# A minibinder at the surface of a bacterial sulfotransferase

The target is a bacterial sulfotransferase.

Target sequence: MIASHAHRFVFVKTRKTAGTSLEIALSRHCGPDDIVTRISPEDEELRAAAGGVGPQNDDTDPSSYAHMGARRVIEVIGRETWDAYFTFAVERNPYDVVASSYRYSVRKPTFTKTFAEFVRTPRRLDRLALNERLYRLGGRVVVDRVYRYEDLPAAVADISGRLGIALDLPHAKQGSGPHYRELYGPGDADIVAERFRRTIREFGYEF

Starting binder: MEDLIKKFLGPDEEITKEFVKQFNKYLDKKEKEAGGPLSDAEIRDLFIELYLYFLYVTGLDDDDEFFDN

Predicted structure:
Amino acid sequence: MIASHAHRFVFVKTRKTAGTSLEIALSRHCGPDDIVTRISPEDEELRAAAGGVGPQNDDTDPSSYAHMGARRVIEVIGRETWDAYFTFAVERNPYDVVASSYRYSVRKPTFTKTFAEFVRTPRRLDRLALNERLYRLGGRVVVDRVYRYEDLPAAVADISGRLGIALDLPHAKQGSGPHYRELYGPGDADIVAERFRRTIREFGYEF
Amino acid sequence: MEDLIKKFLGPDEEITKEFVKQFNKYLDKKEKEAGGPLSDAEIRDLFIELYLYFLYVTGLDDDDEFFDN
């Protein structure tokens, strides 16, 4: 998460959306009073090497970490500041998120489930579905903009224009590997569609 | 509370027991700061926030080890 007083924005960092790459790029523009949450030690090394600002003005509350949700950000900076700033997050096609999670799990020697079995594991899908709560309060989207991971170059251009900064995302390219549809068998998409119904409906995602 | 544990955590796992212990401490701290009991909605929000933090600090946020069958 970044709350920049210098550029009057809040970046709510969702998971599986290239959020750390975008966070590092934004951090290059942060001033000394800006809130920059800590990330993994490996990613802190990448941030430093890219000339980004490291963690500053954060706290030790468990809710105040890299994926700090809008509820906690508003508690920290205040509602007036939140309403005055440009607030944004990135979302990703839920069918692609589930496929990405499965492909990650298959890399583990102990993982033996098929994709059909994976999507029928309620706790795993319910965990993945928590990503949308980061930019919601009471079920409502509370950020000014939710960008699409699938359109990340256009998102970077729009953010750059709104903030008056030059963002340079070193890995803005997408589309390596088989299309996520290749994993989906009979009935699998319906299970994902039900579990992510709100995100699919509100953002017009399609299988 | 028990519905959230059932939904996001496994029964009788060491990780689940450790998470519930940390959550009870965190809830006690937040109720002390608030000067009284939190609402069911507030408790559920704190649970989910601590759960996401726990996944992040343990390296489980892209990993299914927590819910392996």

All structures and binding outcomes here are computed predictions, untested by experiment.

## Helix 3 and the loop that follows

Round 1. Binder L55, in helix 3, rests against target R127. Is there any binding penalty from L55F?

Result: Yes, a large predicted penalty. The variant cannot be placed reliably on the target. A rigid aromatic ring may fit poorly in the space that leucine fills.

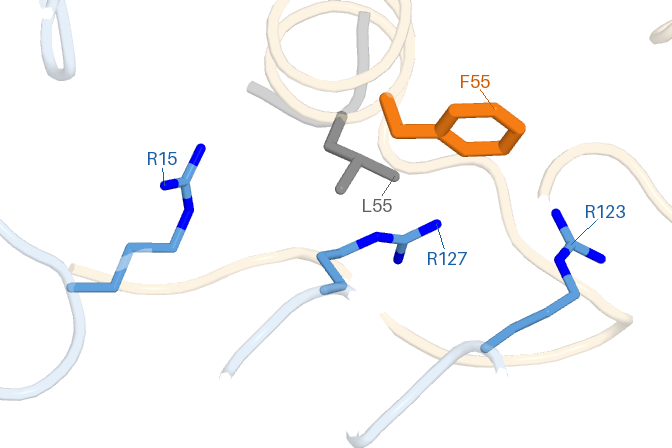
L55F near target R15, R123 and R127, with the old side chain gray, the new one orange and target residues blue. Only one of the repeated predictions is pictured each time, with dashes for its possible hydrogen bonds; the discussion ignores those that don't recur across predictions.

Round 2. Binder D62, in the loop after helix 3, forms a salt bridge with target K16 and lies against target Y104. Does D62A tend to improve or spoil binding?

Result: It is predicted to spoil it badly, and no dependable binding arrangement emerges. Alanine has no carboxylate, which this loop probably needs among the target's positive side chains.

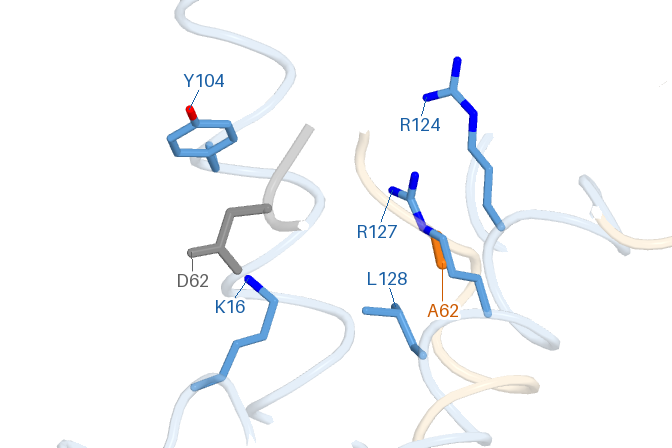
D62A laid onto the earlier design's pose, near target K16, Y104, R124 and R127.

Round 3. Binder L52, in helix 3, touches target L130. Is L52I a good idea or a bad idea for binding?

Result: An unfavorable one, as predicted binding drops. I52 keeps L130 and adds target Y65, while binder Y56 and D63 reach target I39 and K16, respectively. However, binder D45 loses its salt bridge to target R133, and binder Y26 stops packing against target D61. Branching closer to the backbone may nudge the helix at these contacts' expense.

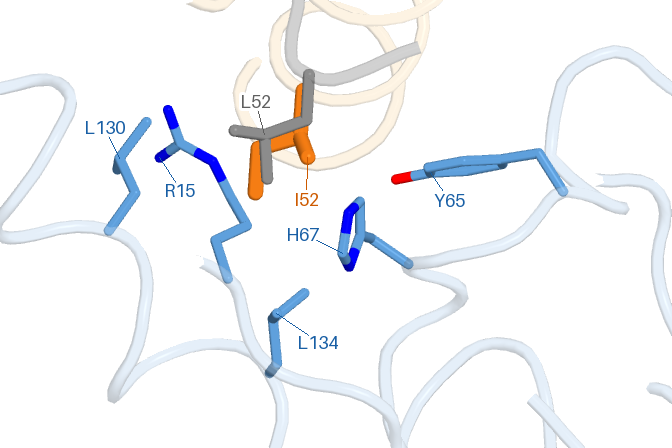
L52I among target Y65, H67, L130 and L134.

Round 4. L55R replaces the helix 3 leucine that leans on target R127. Is this variant likely to gain or lose affinity?

Result: It is predicted to lose a great deal, with no trustworthy placement on the target. Arginine would bring positive charge close to R127, but since neutral phenylalanine also fares badly, leucine's size and shape probably matter too.

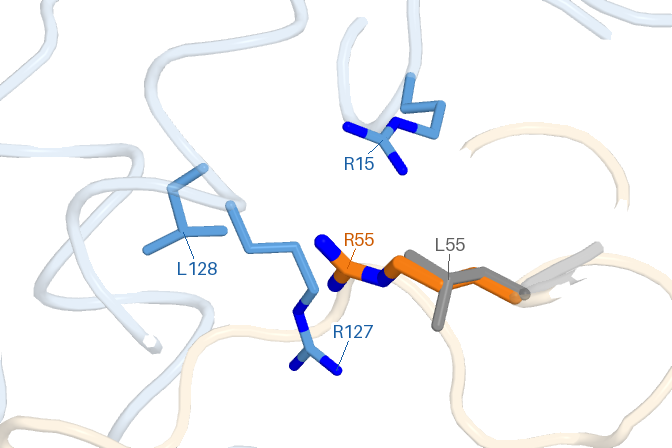
L55R laid onto the earlier design's pose, beside target R15, R127 and L128.

Round 5. Binder E49, in helix 3, lies against target S63 and R71 and forms a salt bridge with the latter. Does E49Y carry a binding penalty?

Result: Yes, a heavy one in the prediction, which leaves the binder's position uncertain. Tyrosine removes the charge and adds bulk, and either could be responsible.

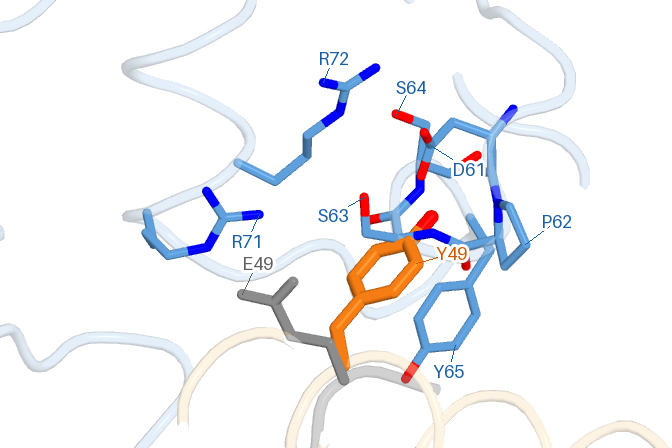
E49Y laid onto the earlier design's pose, near target S63, Y65, R71 and R72.

Round 6. The binder's own D61, in the loop after helix 3, only grazes target R15. Would D61E improve or spoil binding?

Result: It is predicted to improve it, and this variant replaces the starting design as the running best. E61 forms a salt bridge with target R15 and a backbone hydrogen bond to target R127. The binder shifts, its backbone now bonding to target K108 at D62 and to target R123 at F66. Binder D64 settles against target F111, while binder Y51 leaves R127. The extra methylene probably lets the same charge reach R15.

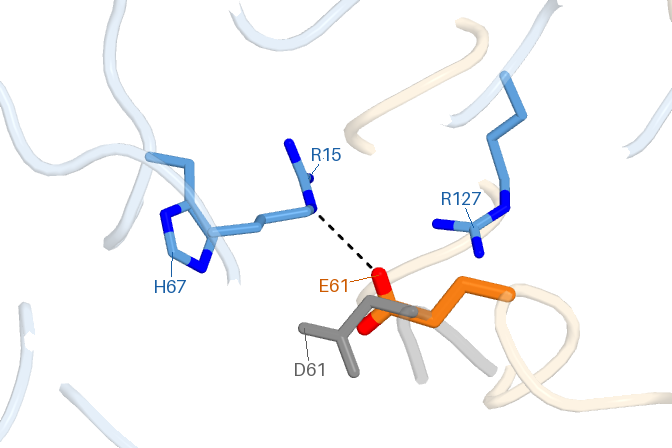
Binder D61E with target R15, H67 and R127.

## Helix 2 and the C-terminal end

Round 7. Binder D28, in helix 2, makes no lasting contact with the target. Is D28A a good or a bad move for binding?

Result: A good move, as predicted affinity rises, and D28A joins D61E in the running best. A28 has no stable target partner either, so the contacts do not explain the gain. Alanine favors helices more than aspartate does and may steady the fold.

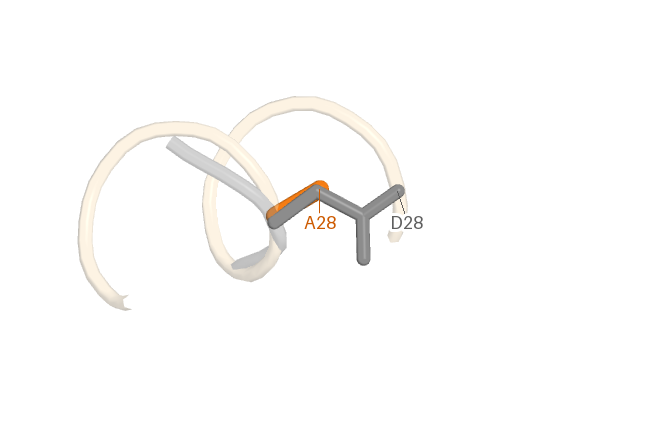
D28A, with no target residue close enough to be drawn.

Round 8. N69, the binder's terminal loop residue, hydrogen-bonds through its backbone to target R123. Should N69W be expected to gain or lose affinity?

Result: A large loss is expected. W69 lies against target L152 and P153 and bonds backbone to backbone with target G175. The repositioned binder adds contacts with target R15, T20 and R127, but binder D62 and D64 release target K108, and D64 also loses target S105. Tryptophan may draw the tail away from a better position.

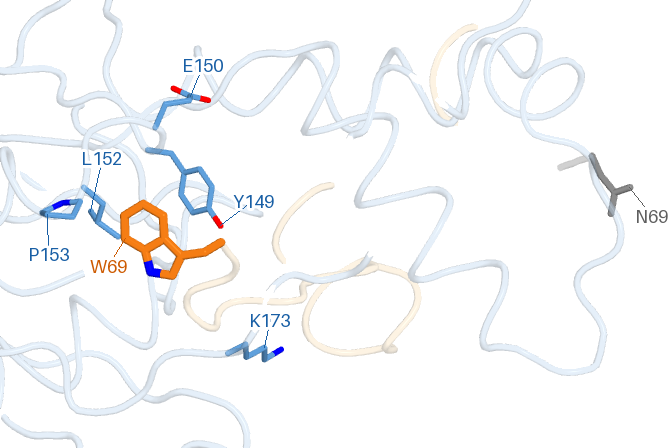
N69W near target Y149, L152 and P153, with the old binder laid onto the new pose.

Round 9. Binder F66, in helix 4, also makes a backbone hydrogen bond to target R123. Is there a binding cost to F66T?

Result: Yes, a steep predicted cost. The binder moves, leaving T66 just brushing target A18 and S21. Binder Y51 gains a hydrogen bond to target R127, but binder D64 parts from target S105, K108 and F111. Although the original bond uses the backbone, the phenyl ring may help hold helix 4 in place.

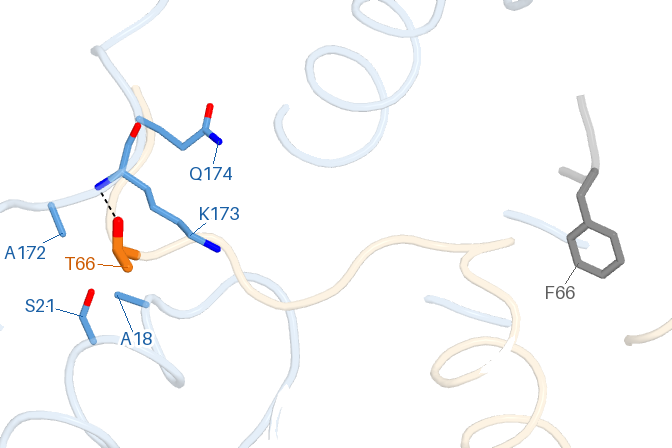
F66T near target A18 and S21, with the old binder laid onto the new pose.

## Helix 1 and the adjoining loop

Round 10. Binder G10, in the loop after helix 1, has only a glancing contact with target R123. Does G10I tend to help or harm binding?

Result: It is predicted to harm it. I10 still only skims R123, which gains contacts with binder F8 and F66 but loses its hydrogen bond to the backbone of binder N69. The loop may need glycine's flexibility.

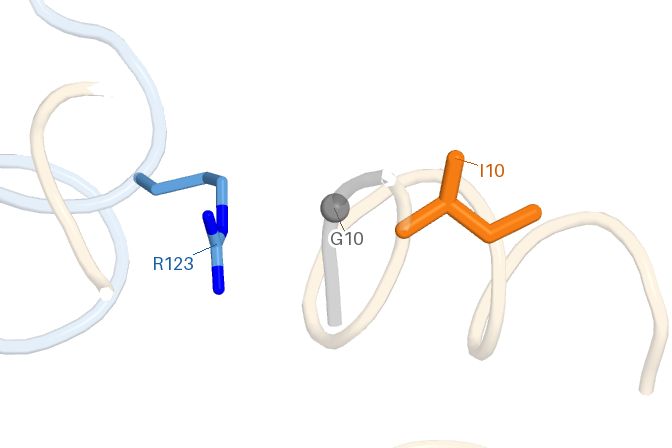
G10I beside target R123.

Round 11. Binder F8, in helix 1, sits against target D126 and L130. Is F8Y a good idea or a bad idea?

Result: A poor one, as modelled binding falls. Y8 keeps both partners, while binder D64 stops packing against target R124. The added hydroxyl may be unwelcome near nonpolar L130, though the local contacts offer no clear explanation.

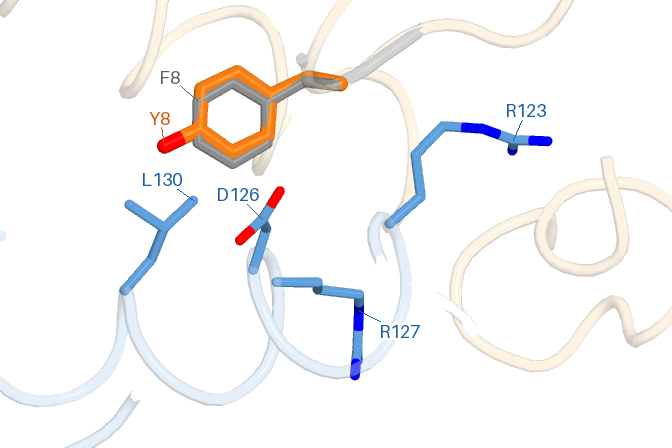
F8Y with target R123, D126, R127 and L130.

Round 12. Binder L9, in helix 1, scarcely reaches target R123. Is the L9F variant likely to gain or lose affinity?

Result: Likely neither. Predicted affinity roughly holds, and the running best keeps leucine. F9 is just as marginal a partner for R123, and binder F8 slips off target D126. This side chain seems to contribute little to the interface.

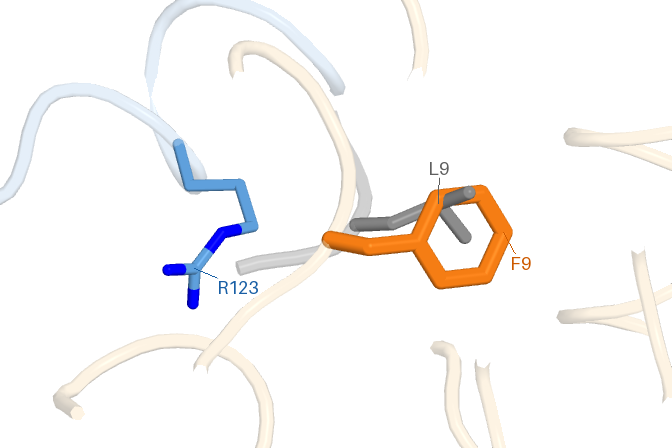
L9F beside target R123.

Round 13. G10E puts an acid in place of the loop glycine that grazes target R123. Does it bring any binding penalty?

Result: Yes, a severe one is predicted. E10 does lie against R123 and form a salt bridge, and the shifted binder adds bonds to target K16, Y65 and R127. Yet binder D62 and D64 lose target K108, and D64 loses target S105. As with isoleucine, replacing glycine may restrict the loop, at a cost the new charge pair cannot repay.

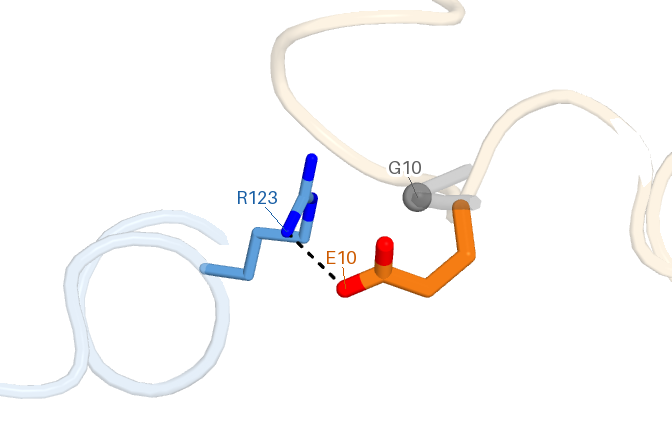
G10E beside target R123.

## Helices 3 and 4

Round 14. Binder Y53, in helix 3, rests on target P62 and Y65. Would Y53I improve or spoil binding?

Result: It is predicted to spoil it substantially. I53 touches target P62, S63 and Y65, but the binder shifts. Binder Y26 loses its hydrogen bonds to target D61 and S63, binder Y56 leaves target H67, and binder E33 approaches the like-charged target E75. The shorter, branched side chain probably cannot preserve the spacing that the ring sets.

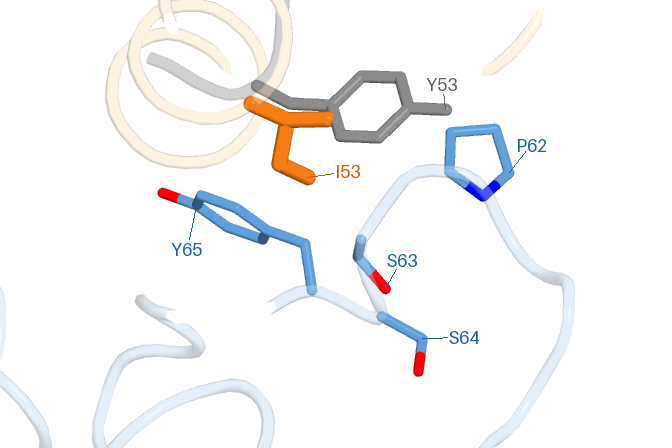
Y53I against target P62, S63, S64 and Y65.

Round 15. F66G removes the side chain from the helix 4 residue whose backbone bonds to target R123. Is that a good or a bad move for binding?

Result: An unfavorable move, as computed binding weakens. In the altered pose, G66 only skirts target A18 and S21. Binder D62 gains a hydrogen bond to target S101, but binder D64 loses target S105, K108 and F111. This again suggests that the ring helps position helix 4.

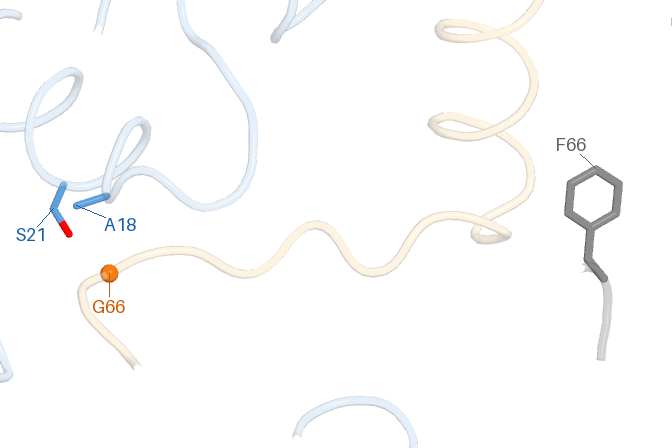
F66G near target A18 and S21, with the old binder laid onto the new pose.

Round 16. F66R gives that same partner of target R123 a long, positive side chain. Is the variant likely to gain or lose affinity?

Result: It is predicted to lose heavily. R66 finds no lasting partner, and the binder moves. As with threonine, binder Y51 bonds to target R127 while binder D64 leaves target S105, K108 and F111. Charge repulsion may contribute, but the missing ring is what threonine, glycine and arginine have in common.

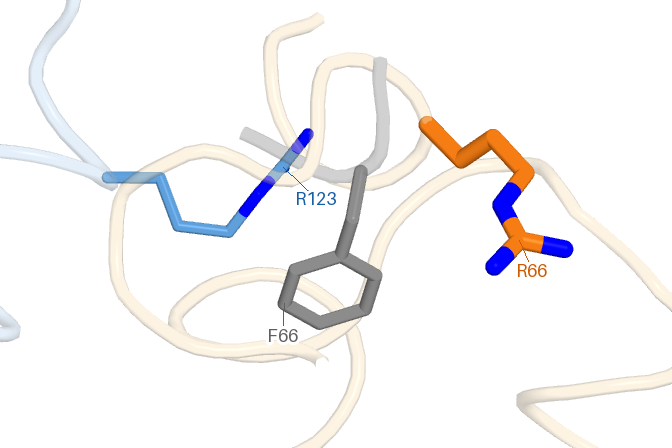
F66R near target R123.

Round 17. Binder R44, in helix 3, has no consistent contact with the target. Is there any binding penalty from R44E?

Result: None. It is a predicted bonus, and R44E enters the running best. E44 forms a salt bridge with target R133, so the reversal probably turns a repulsion into an attraction. Elsewhere, binder F8 gains a backbone hydrogen bond to target R123, and binder Y26 trades target D61 and P62 for target R71. The gain comes even though binder K30 loses its salt bridge to target D61 and binder E33 nears target E75.

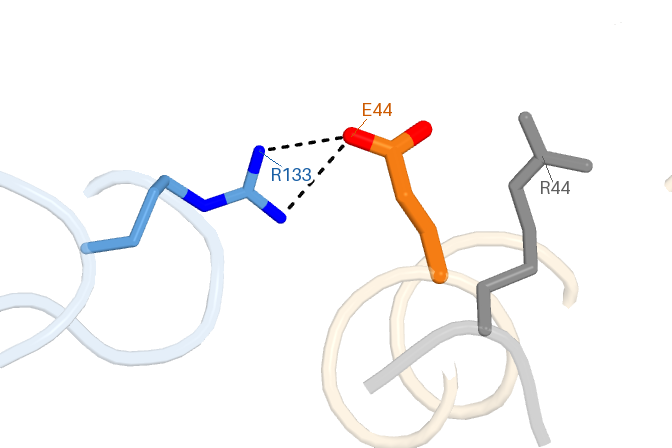
R44E beside target R133.

## The whole interface

The best design overall is D28A+R44E+D61E, predicted to bind far better than the start and with a confidently modelled interface.

Final binder: MEDLIKKFLGPDEEITKEFVKQFNKYLAKKEKEAGGPLSDAEIEDLFIELYLYFLYVTGLEDDDEFFDN

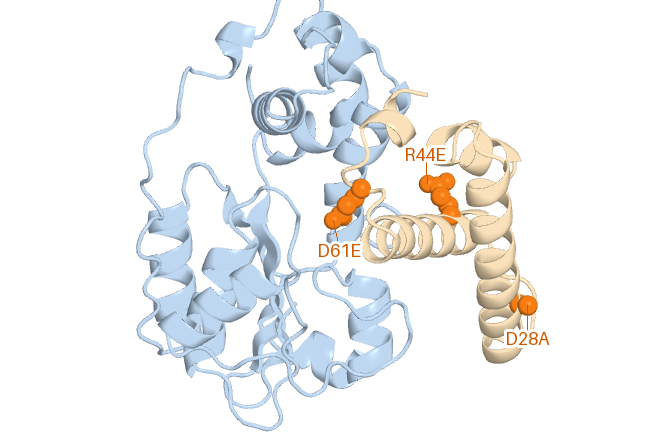
The final complex, with the target pale blue, the binder pale orange and the side chains that differ from the start as orange spheres.

The predictions favor a binder that meets this positively charged site with well-placed acids. Binder E44 and D45 pair with target R133, binder E49 with target R71, and binder E61 with target R15 and R127, where glutamate does better than aspartate. Binder D62 is worth keeping, as is the hold of binder D64 on target S105, K108 and F111, which repeatedly loosens in variants predicted to bind less well.

Alongside the charges, the predictions favor closely fitted packing: leucines at binder 52 and 55 by target L130 and R127, tyrosine at 53 on target P62 and Y65, and phenylalanines at 8 and 66 by target L130 and R123, respectively. They also prefer glycine at binder 10 and alanine at 28, possibly for the sake of the binder's own shape.

They disfavor removing the acids at binder 49 or 62, reshaping the helix 3 packing residues, replacing the ring at 66, and adding a hydroxyl at 8 or tryptophan at 69. A new contact is a poor trade when it pulls the binder's acidic loop and helix 4 away from target S105 and K108.